# Nanobody substitutions against a Megamonas transcriptional regulator

The target is a helix-turn-helix transcriptional regulator from Megamonas.

Target sequence: MSRLQVFILAELNVAQAFKKVRGITVKELADRIPIKSPVDTVYRNIKILIDEGFVEKGIKVGKSDSYYITEAGIVALKKEKN

Starting nanobody, numbered sequentially: QVQLQESGGGLVQAGGSLRLSCAASGTISSAKFMGWYRQAPGKEREFVAAITKLGYTLYADSVKGRFTISRDNAKNTVYLQMNSLKPEDTAVYYCAVRLSGRVYDLSGGYWGQGTQVTVSS

Predicted structure:
């Protein structure tokens, strides 16, 4: 798992984004993670995390998609931070 | 569409071991993990263990340290090694291919027919 992917999972975990209704947008993620990364790069890594089952799409916030971390994602995050 | 076949169940004395196998056939490109669930008589189906595409493993608290999930990607097969078995482990064990990393959400995905595990005291 890449460093950016670990930061994305860590921020979703800190934000307590554990359910569809608590999802956060790509823009908010890009603003809050400790590594500066373009919104497009964050979005591409979110798609990889979705394919792995670590992140899922939440409810829309306005016209923007939101995202949350799954139980599988929390386990992956813990293993990477170990 | 995915077809799942469990094997390896049976009768074992408490403290003993069993190894379950689950072979998957068909297309599983959308799968997020493969895992094991169990259902004891009169109880709801509960999560036991999961392994993700990258090999991360998850366990229910009740089986941690006793059960080990593993996968052979070449054979599209997952295994559950069950050690230090207790009578409380008696259940039908179901193999599952899940389309969400939400391991406690039983909706969707693909399920096997189950294999009986009976642990006698």
């Amino acid at each position: 798992m890449s460093r950016l992917q670990v930061f994305i999972l860590a921020e979703l975990n800190v934000a307590q984004a554990f359910k569809k209704v608590r999802g956060i947008t790509v823009k908010e993620l890009a603003d809050r993670i400790p590594i500066k990364s373009p919104v497009d790069t964050v979005y591409r890594n979110i798609k990889i995390l979705i394919d792995e089952g670590f992140v899922e799409k939440g409810i829309k916030v306005g016209k923007s998609d939101s995202y949350y971390i799954t139980e599988a994602g929390i386990v992956a995050l813990k293993k990477e931070k170990n | 569409q995915v077809q799942l076949q469990e094997s390896g169940g049976g009768l074992v004395q408490a403290g003993g071991s069993l190894r379950l196998s689950c072979a998957a056939s068909g297309t599983i490109s959308s799968a997020k993990f493969m895992g094991w669930y169990r259902q004891a008589p009169g109880k709801e189906r509960e999560f036991v263990a999961a392994i993700t595409k990258l090999g991360y493993t998850l366990y229910a608290d009740s089986v941690k340290g006793r059960f080990t999930i593993s996968r052979d990607n070449a054979k599209n097969t997952v295994y559950l090694q069950m050690n230090s078995l207790k009578p409380e482990d008696t259940a039908v064990y179901y193999c599952a291919v899940r389309l969400s990393g939400r391991v406690y959400d039983l909706s969707g995905g693909y399920w096997g027919q189950g294999t009986q595990v009976t642990v006698s005291s």

All structures and outcomes here come from computational prediction, not from measurement.

## L54->F

The L54->F variant shows greatly reduced predicted binding. The binder's L54, in CDR2, rests against target E52 and F54. With phenylalanine, the nanobody cannot be placed reliably, perhaps because the rigid ring fits poorly there.

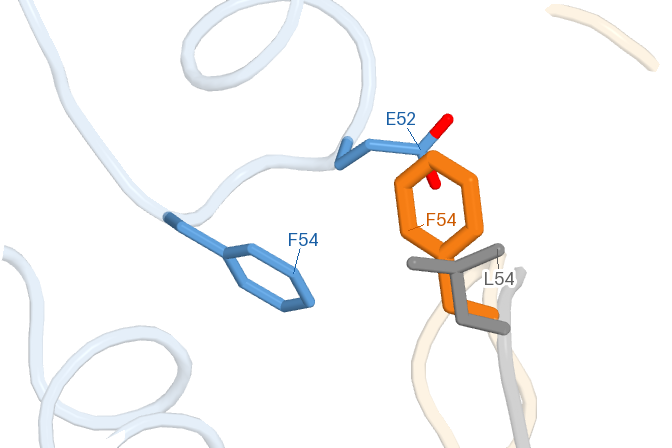
L54->F overlaid on the earlier pose, with the old side chain gray, the new one orange and target E52 and F54 blue. Throughout, dashed lines are the polar contacts of just the one model drawn; some don't hold up in repeat predictions, and the text doesn't count them.

## G101->E

G101->E is predicted to be highly detrimental to binding. This CDR3 glycine hydrogen-bonds through its backbone to target E56 and to the backbone of target A72. The variant has no dependable pose; a side chain may obstruct that close approach.

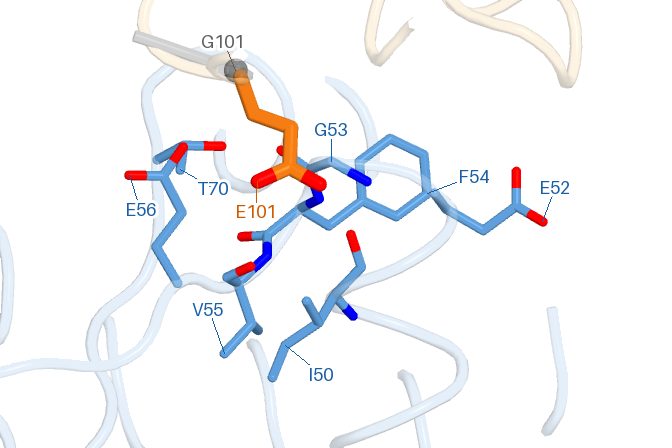
G101->E overlaid on the earlier pose, near target G53, E56 and T70.

## V103->E

Applied to the starting design, V103->E strongly disfavors predicted binding. V103, in CDR3, lies against target E71 and makes a backbone hydrogen bond to it. Glutamate leaves the docking uncertain, plausibly because the two acids repel.

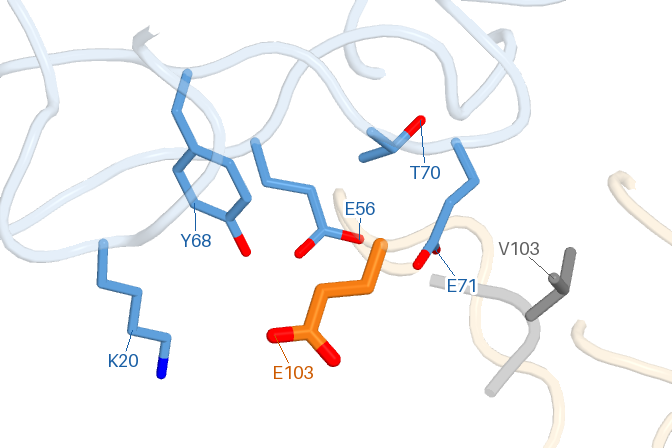
V103->E overlaid on the earlier pose, near target T70 and E71.

## L58->T

Consider L58->T: computed affinity falls sharply. In CDR2, L58 covers E71, A72 and V75 on a target helix. No convincing complex forms with threonine, which is probably too short and polar for this patch.

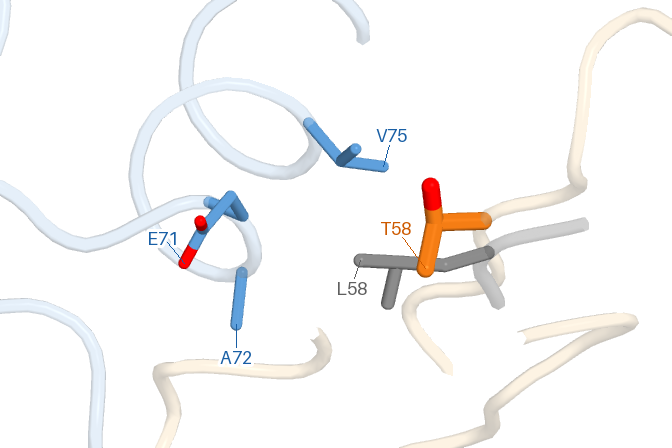
L58->T beside target E71, A72 and V75.

## G101->R

With G101->R, the binder's modelled hold loosens greatly. The glycine's backbone bonds to target E56 and A72 give way to an unresolved pose. Since both charges fare badly here, limited room or backbone geometry is a likelier cause than electrostatics.

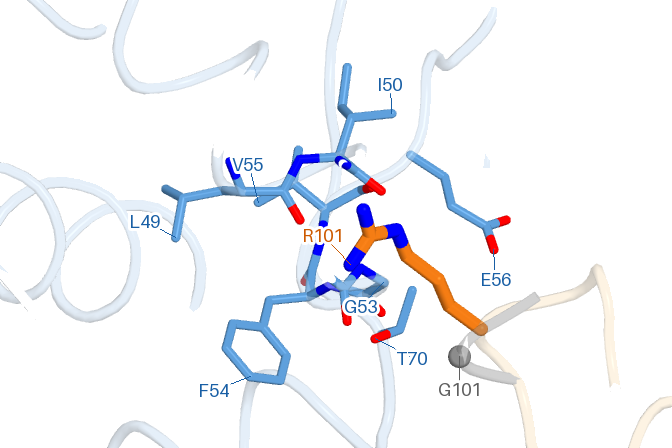
G101->R overlaid on the earlier pose, near target G53, E56 and T70.

## L54->R + L58->E + R102->Y

The L54->R + L58->E + R102->Y variant shows much weaker predicted binding. Beforehand, binder L54 touches target E52 and F54, L58 covers the target helix, and CDR3's R102 meets target E56 and Y68. The variant has no reliable placement. An acid near target E71 is suspect, but no substitution is isolated.

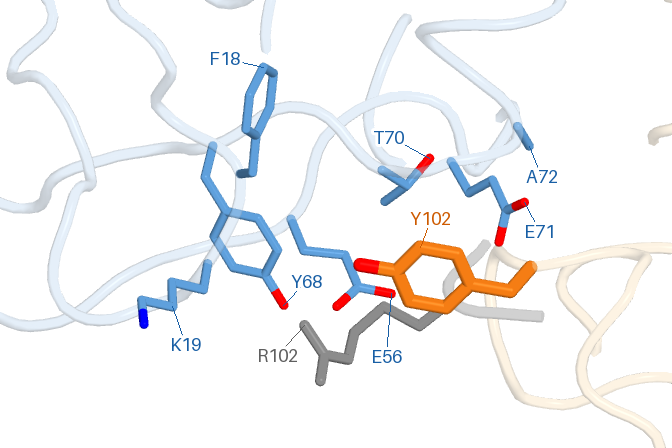
R102->Y near target E56, Y68 and T70.

## L54->N

L54->N is predicted to be highly beneficial, and this variant becomes the current lead. Where leucine only packs, asparagine hydrogen-bonds to target E52 through both side chain and backbone, suggesting that this acid prefers a polar partner.

Binder T52 also gains a bond to target E52, binder Y56 bonds to the backbone of target A76, and binder L58 reaches target F54. In exchange, binder K53 loses its bond to the target's D51 backbone, and binder R102 loses its packing against target E56 and Y68.

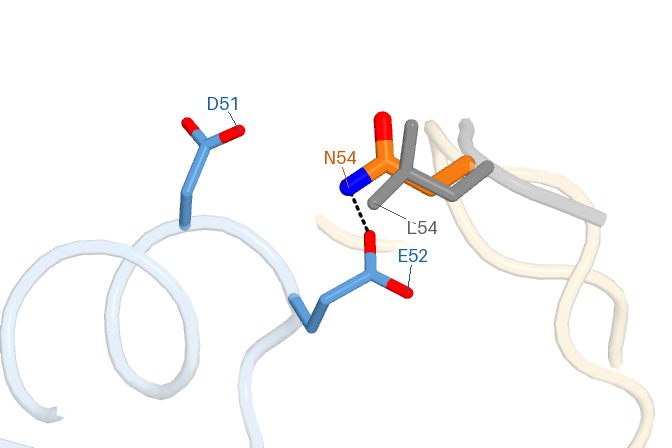
L54->N near target D51 and E52, with the old binder overlaid on the new pose.

## D105->K

Applied to the current lead, D105->K strongly disfavors predicted binding. The CDR3 aspartate only grazes target E71, and lysine finds no consistent partner. Binder K53 and R102 gain contacts, but binder T52 loses target E52 and F54, and binder N54 loses its backbone bond to E52. The harm therefore seems indirect.

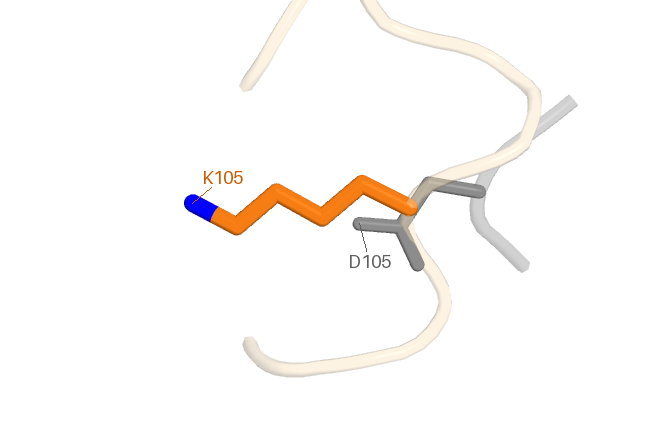
D105->K, with no target residue close enough to draw.

## K32->P + Y56->L + Y104->N

K32->P + Y56->L + Y104->N lowers computed affinity far below the current lead's. In the lead, K32 (CDR1) bonds to the backbone of target I50, Y56 (CDR2) lies across target M1, F54, A76 and K79 and bonds to E80, and Y104 (CDR3) engages target E71. With all three loops altered, the pose is uncertain and the blame cannot be divided.

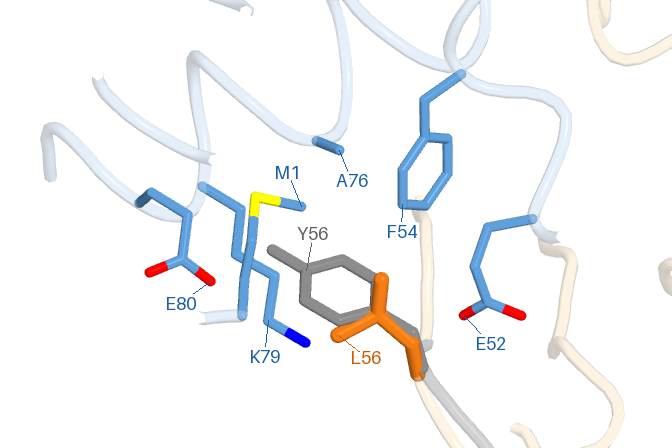
Y56->L overlaid on the earlier pose, near target F54, A76, K79 and E80.

## Y56->F

With Y56->F, the modelled hold loosens markedly. The ring still contacts target F54, A76 and K79, but without the hydroxyl its hydrogen bonds to E80 and the A76 backbone disappear. Binder T52 and N54 also lose bonds to target E52, so the hydroxyl may help position CDR2 as a whole.

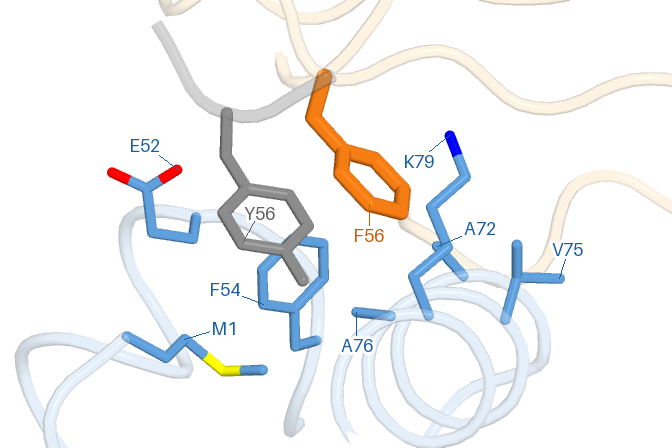
Y56->F among target F54, V75, A76 and K79.

## Y56->S + L58->E + V103->K

The Y56->S + L58->E + V103->K variant shows far weaker predicted binding. The three original side chains together cover target F54 and the helix around A72, V75 and A76. Their polar replacements yield no credible pose, probably through lost nonpolar packing, though the individual effects are unknown.

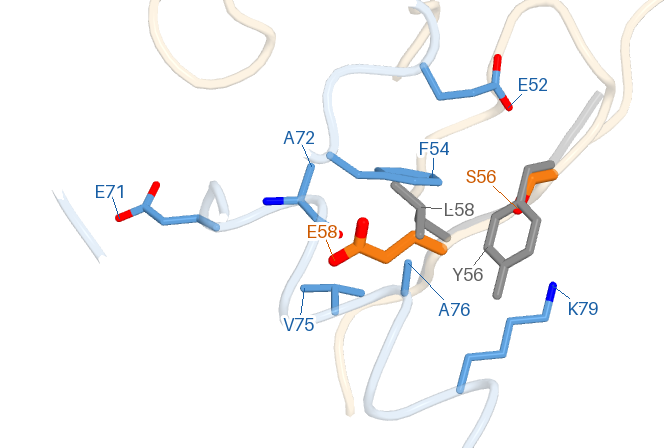
Y56->S and L58->E overlaid on the earlier pose, near target F54, A72, V75 and A76.

## F33->L + N54->R + S100->T

F33->L + N54->R + S100->T is predicted to be beneficial, and all three substitutions enter the current lead. Binder position 33, in CDR1, only brushes target A72 before and after. R54 trades asparagine's hydrogen bonds for a salt bridge with target E52. T100, in CDR3, hydrogen-bonds to target E56, which serine scarcely reaches in the previous lead.

Binder K32 and K53 gain bonds to the backbone of target D51, while binder T52 and Y56 lose those to target E52 and A76. This trial alone cannot apportion the gain.

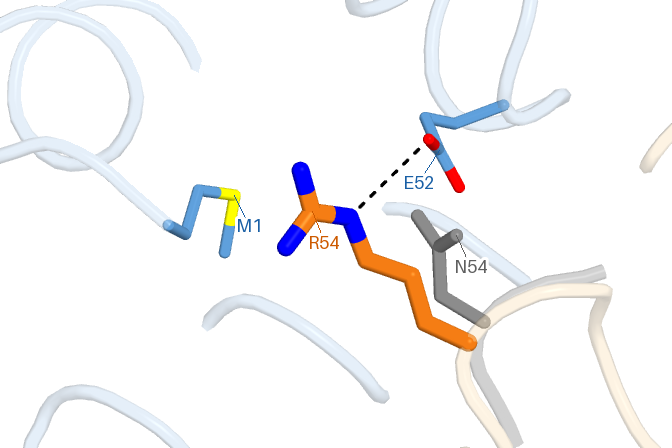
N54->R near target M1 and E52, with the old binder overlaid on the new pose.

## T100->S

Applied to the current lead, the reversion T100->S disfavors predicted binding. Both residues hydrogen-bond to target E56, but with serine, binder K32 loses its bond to the backbone of target I50. Threonine thus contributes in this background, perhaps because its methyl group steadies the loop.

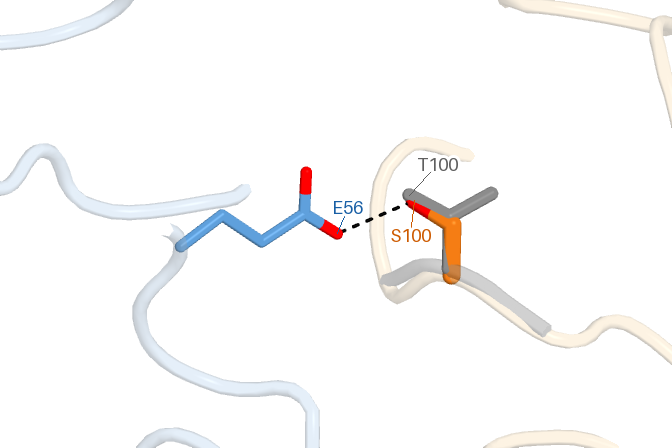
T100->S beside target E56.

## V103->P

Consider V103->P: computed affinity rises, and proline joins the current lead. It keeps valine's packing against target E71 but gives up the backbone hydrogen bond. Binder R54's salt bridge and binder Y104's packing against E71 also disappear. The contacts do not explain the gain; proline may hold CDR3 in a suitable shape.

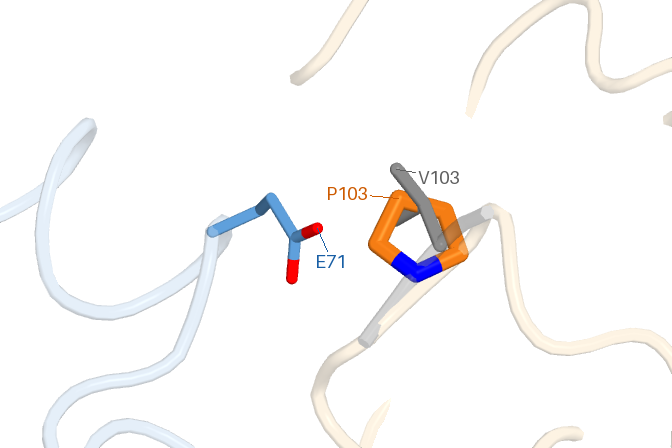
V103->P beside target E71.

## G101->T

With G101->T, the modelled hold becomes much looser. The lead retains glycine's backbone bonds to target E56 and A72, whereas the variant finds no settled position. Even a modest, uncharged side chain appears not to fit.

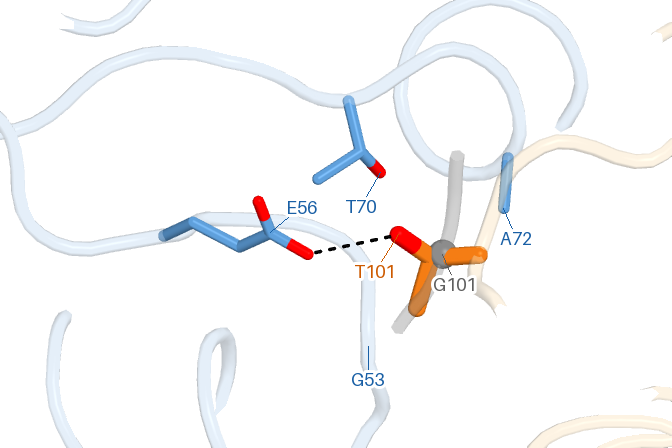
G101->T near target G53, E56, T70 and A72.

## Y56->R

The Y56->R variant shows greatly reduced predicted binding. Arginine replaces the hydrogen bond to target E80 with a salt bridge and still touches target F54 and A76, but not K79. Binder R54, L58 and T100 lose contacts too. Complementary charge apparently cannot replace the fit of tyrosine's ring and hydroxyl.

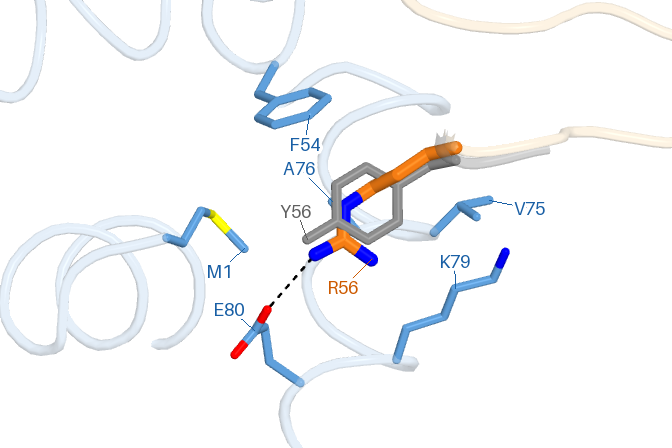
Y56->R among target F54, A76, K79 and E80.

## L33->V

L33->V is predicted to be highly detrimental. Leucine makes only glancing contact with target A72, which does not explain why valine leaves no trustworthy pose. The shorter, beta-branched side chain may support the binding loops less well.

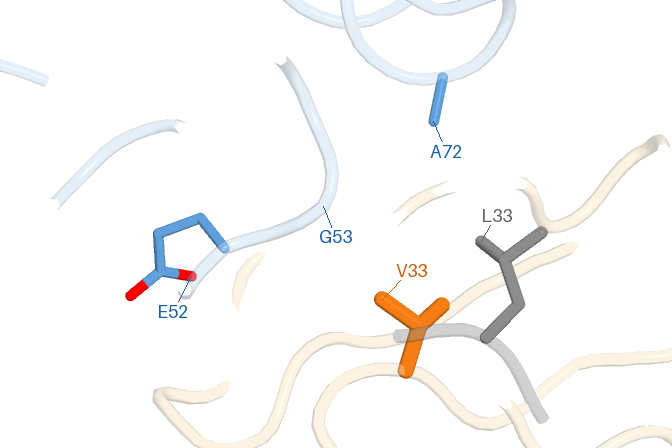
L33->V near target E52, G53 and A72.

## T52->V

Applied to the current lead, T52->V disfavors predicted binding. Both side chains rest against target F54 from CDR2, so the contacts offer no explanation. As their shapes are similar, threonine's hydroxyl may matter to the loop itself.

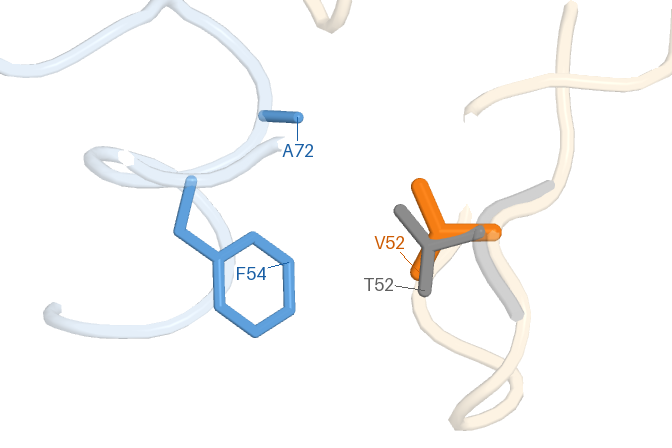
T52->V beside target F54 and A72.

## K32->T

K32->T sharply lowers computed affinity relative to the current lead. Threonine still touches target G53 but loses lysine's hydrogen bonds to the backbone of target I50 and D51, probably for lack of reach. Binder R54 regains its salt bridge with target E52, which does not compensate.

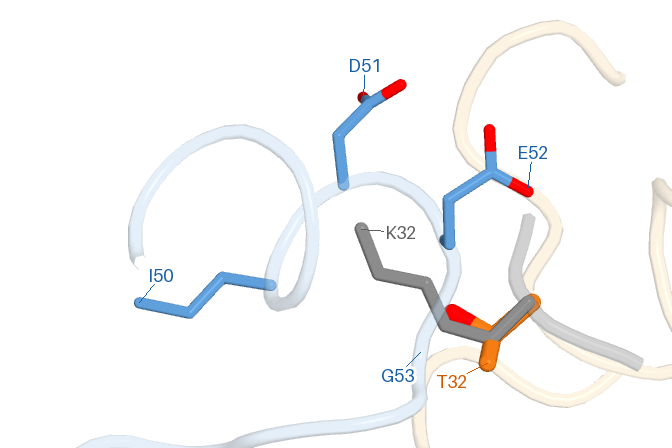
K32->T near target I50, D51, E52 and G53.

## F33->L + L54->R + S100->T + V103->P

The best design overall carries these four substitutions. Its interface is modelled with confidence, and its predicted binding is far better than the starting design's.

Final sequence: QVQLQESGGGLVQAGGSLRLSCAASGTISSAKLMGWYRQAPGKEREFVAAITKRGYTLYADSVKGRFTISRDNAKNTVYLQMNSLKPEDTAVYYCAVRLTGRPYDLSGGYWGQGTQVTVSS

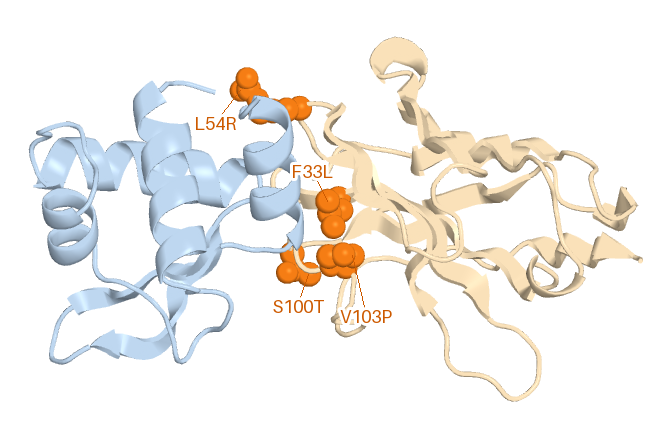
The final complex, with the target pale blue, the binder pale orange and side chains that differ from the start as orange spheres.

## What this target wants from a binder

Along target I50, D51 and E52, the predictions favor hydrogen-bond donors and positive charge: lysines at binder positions 32 and 53, and asparagine or arginine at 54, although arginine is only tried in combination. Against target F54 and the helix from E71 to E80, they favor binder Y56 with its hydroxyl, nonpolar L58, and threonine over valine at 52.

In CDR3, they favor T100 bonding to target E56, G101 bringing its backbone up to target E56 and A72, and P103 against target E71. Binder R102 adds contacts with target E56, Y68 and T70, but is never varied alone.

The predictions argue against adding a side chain at binder position 101, phenylalanine at 54, polar residues at 58, glutamate at 103, and replacing K32 or Y56. They also disfavor valine at 33 and lysine at 105, so a position with little target contact is not necessarily free to change.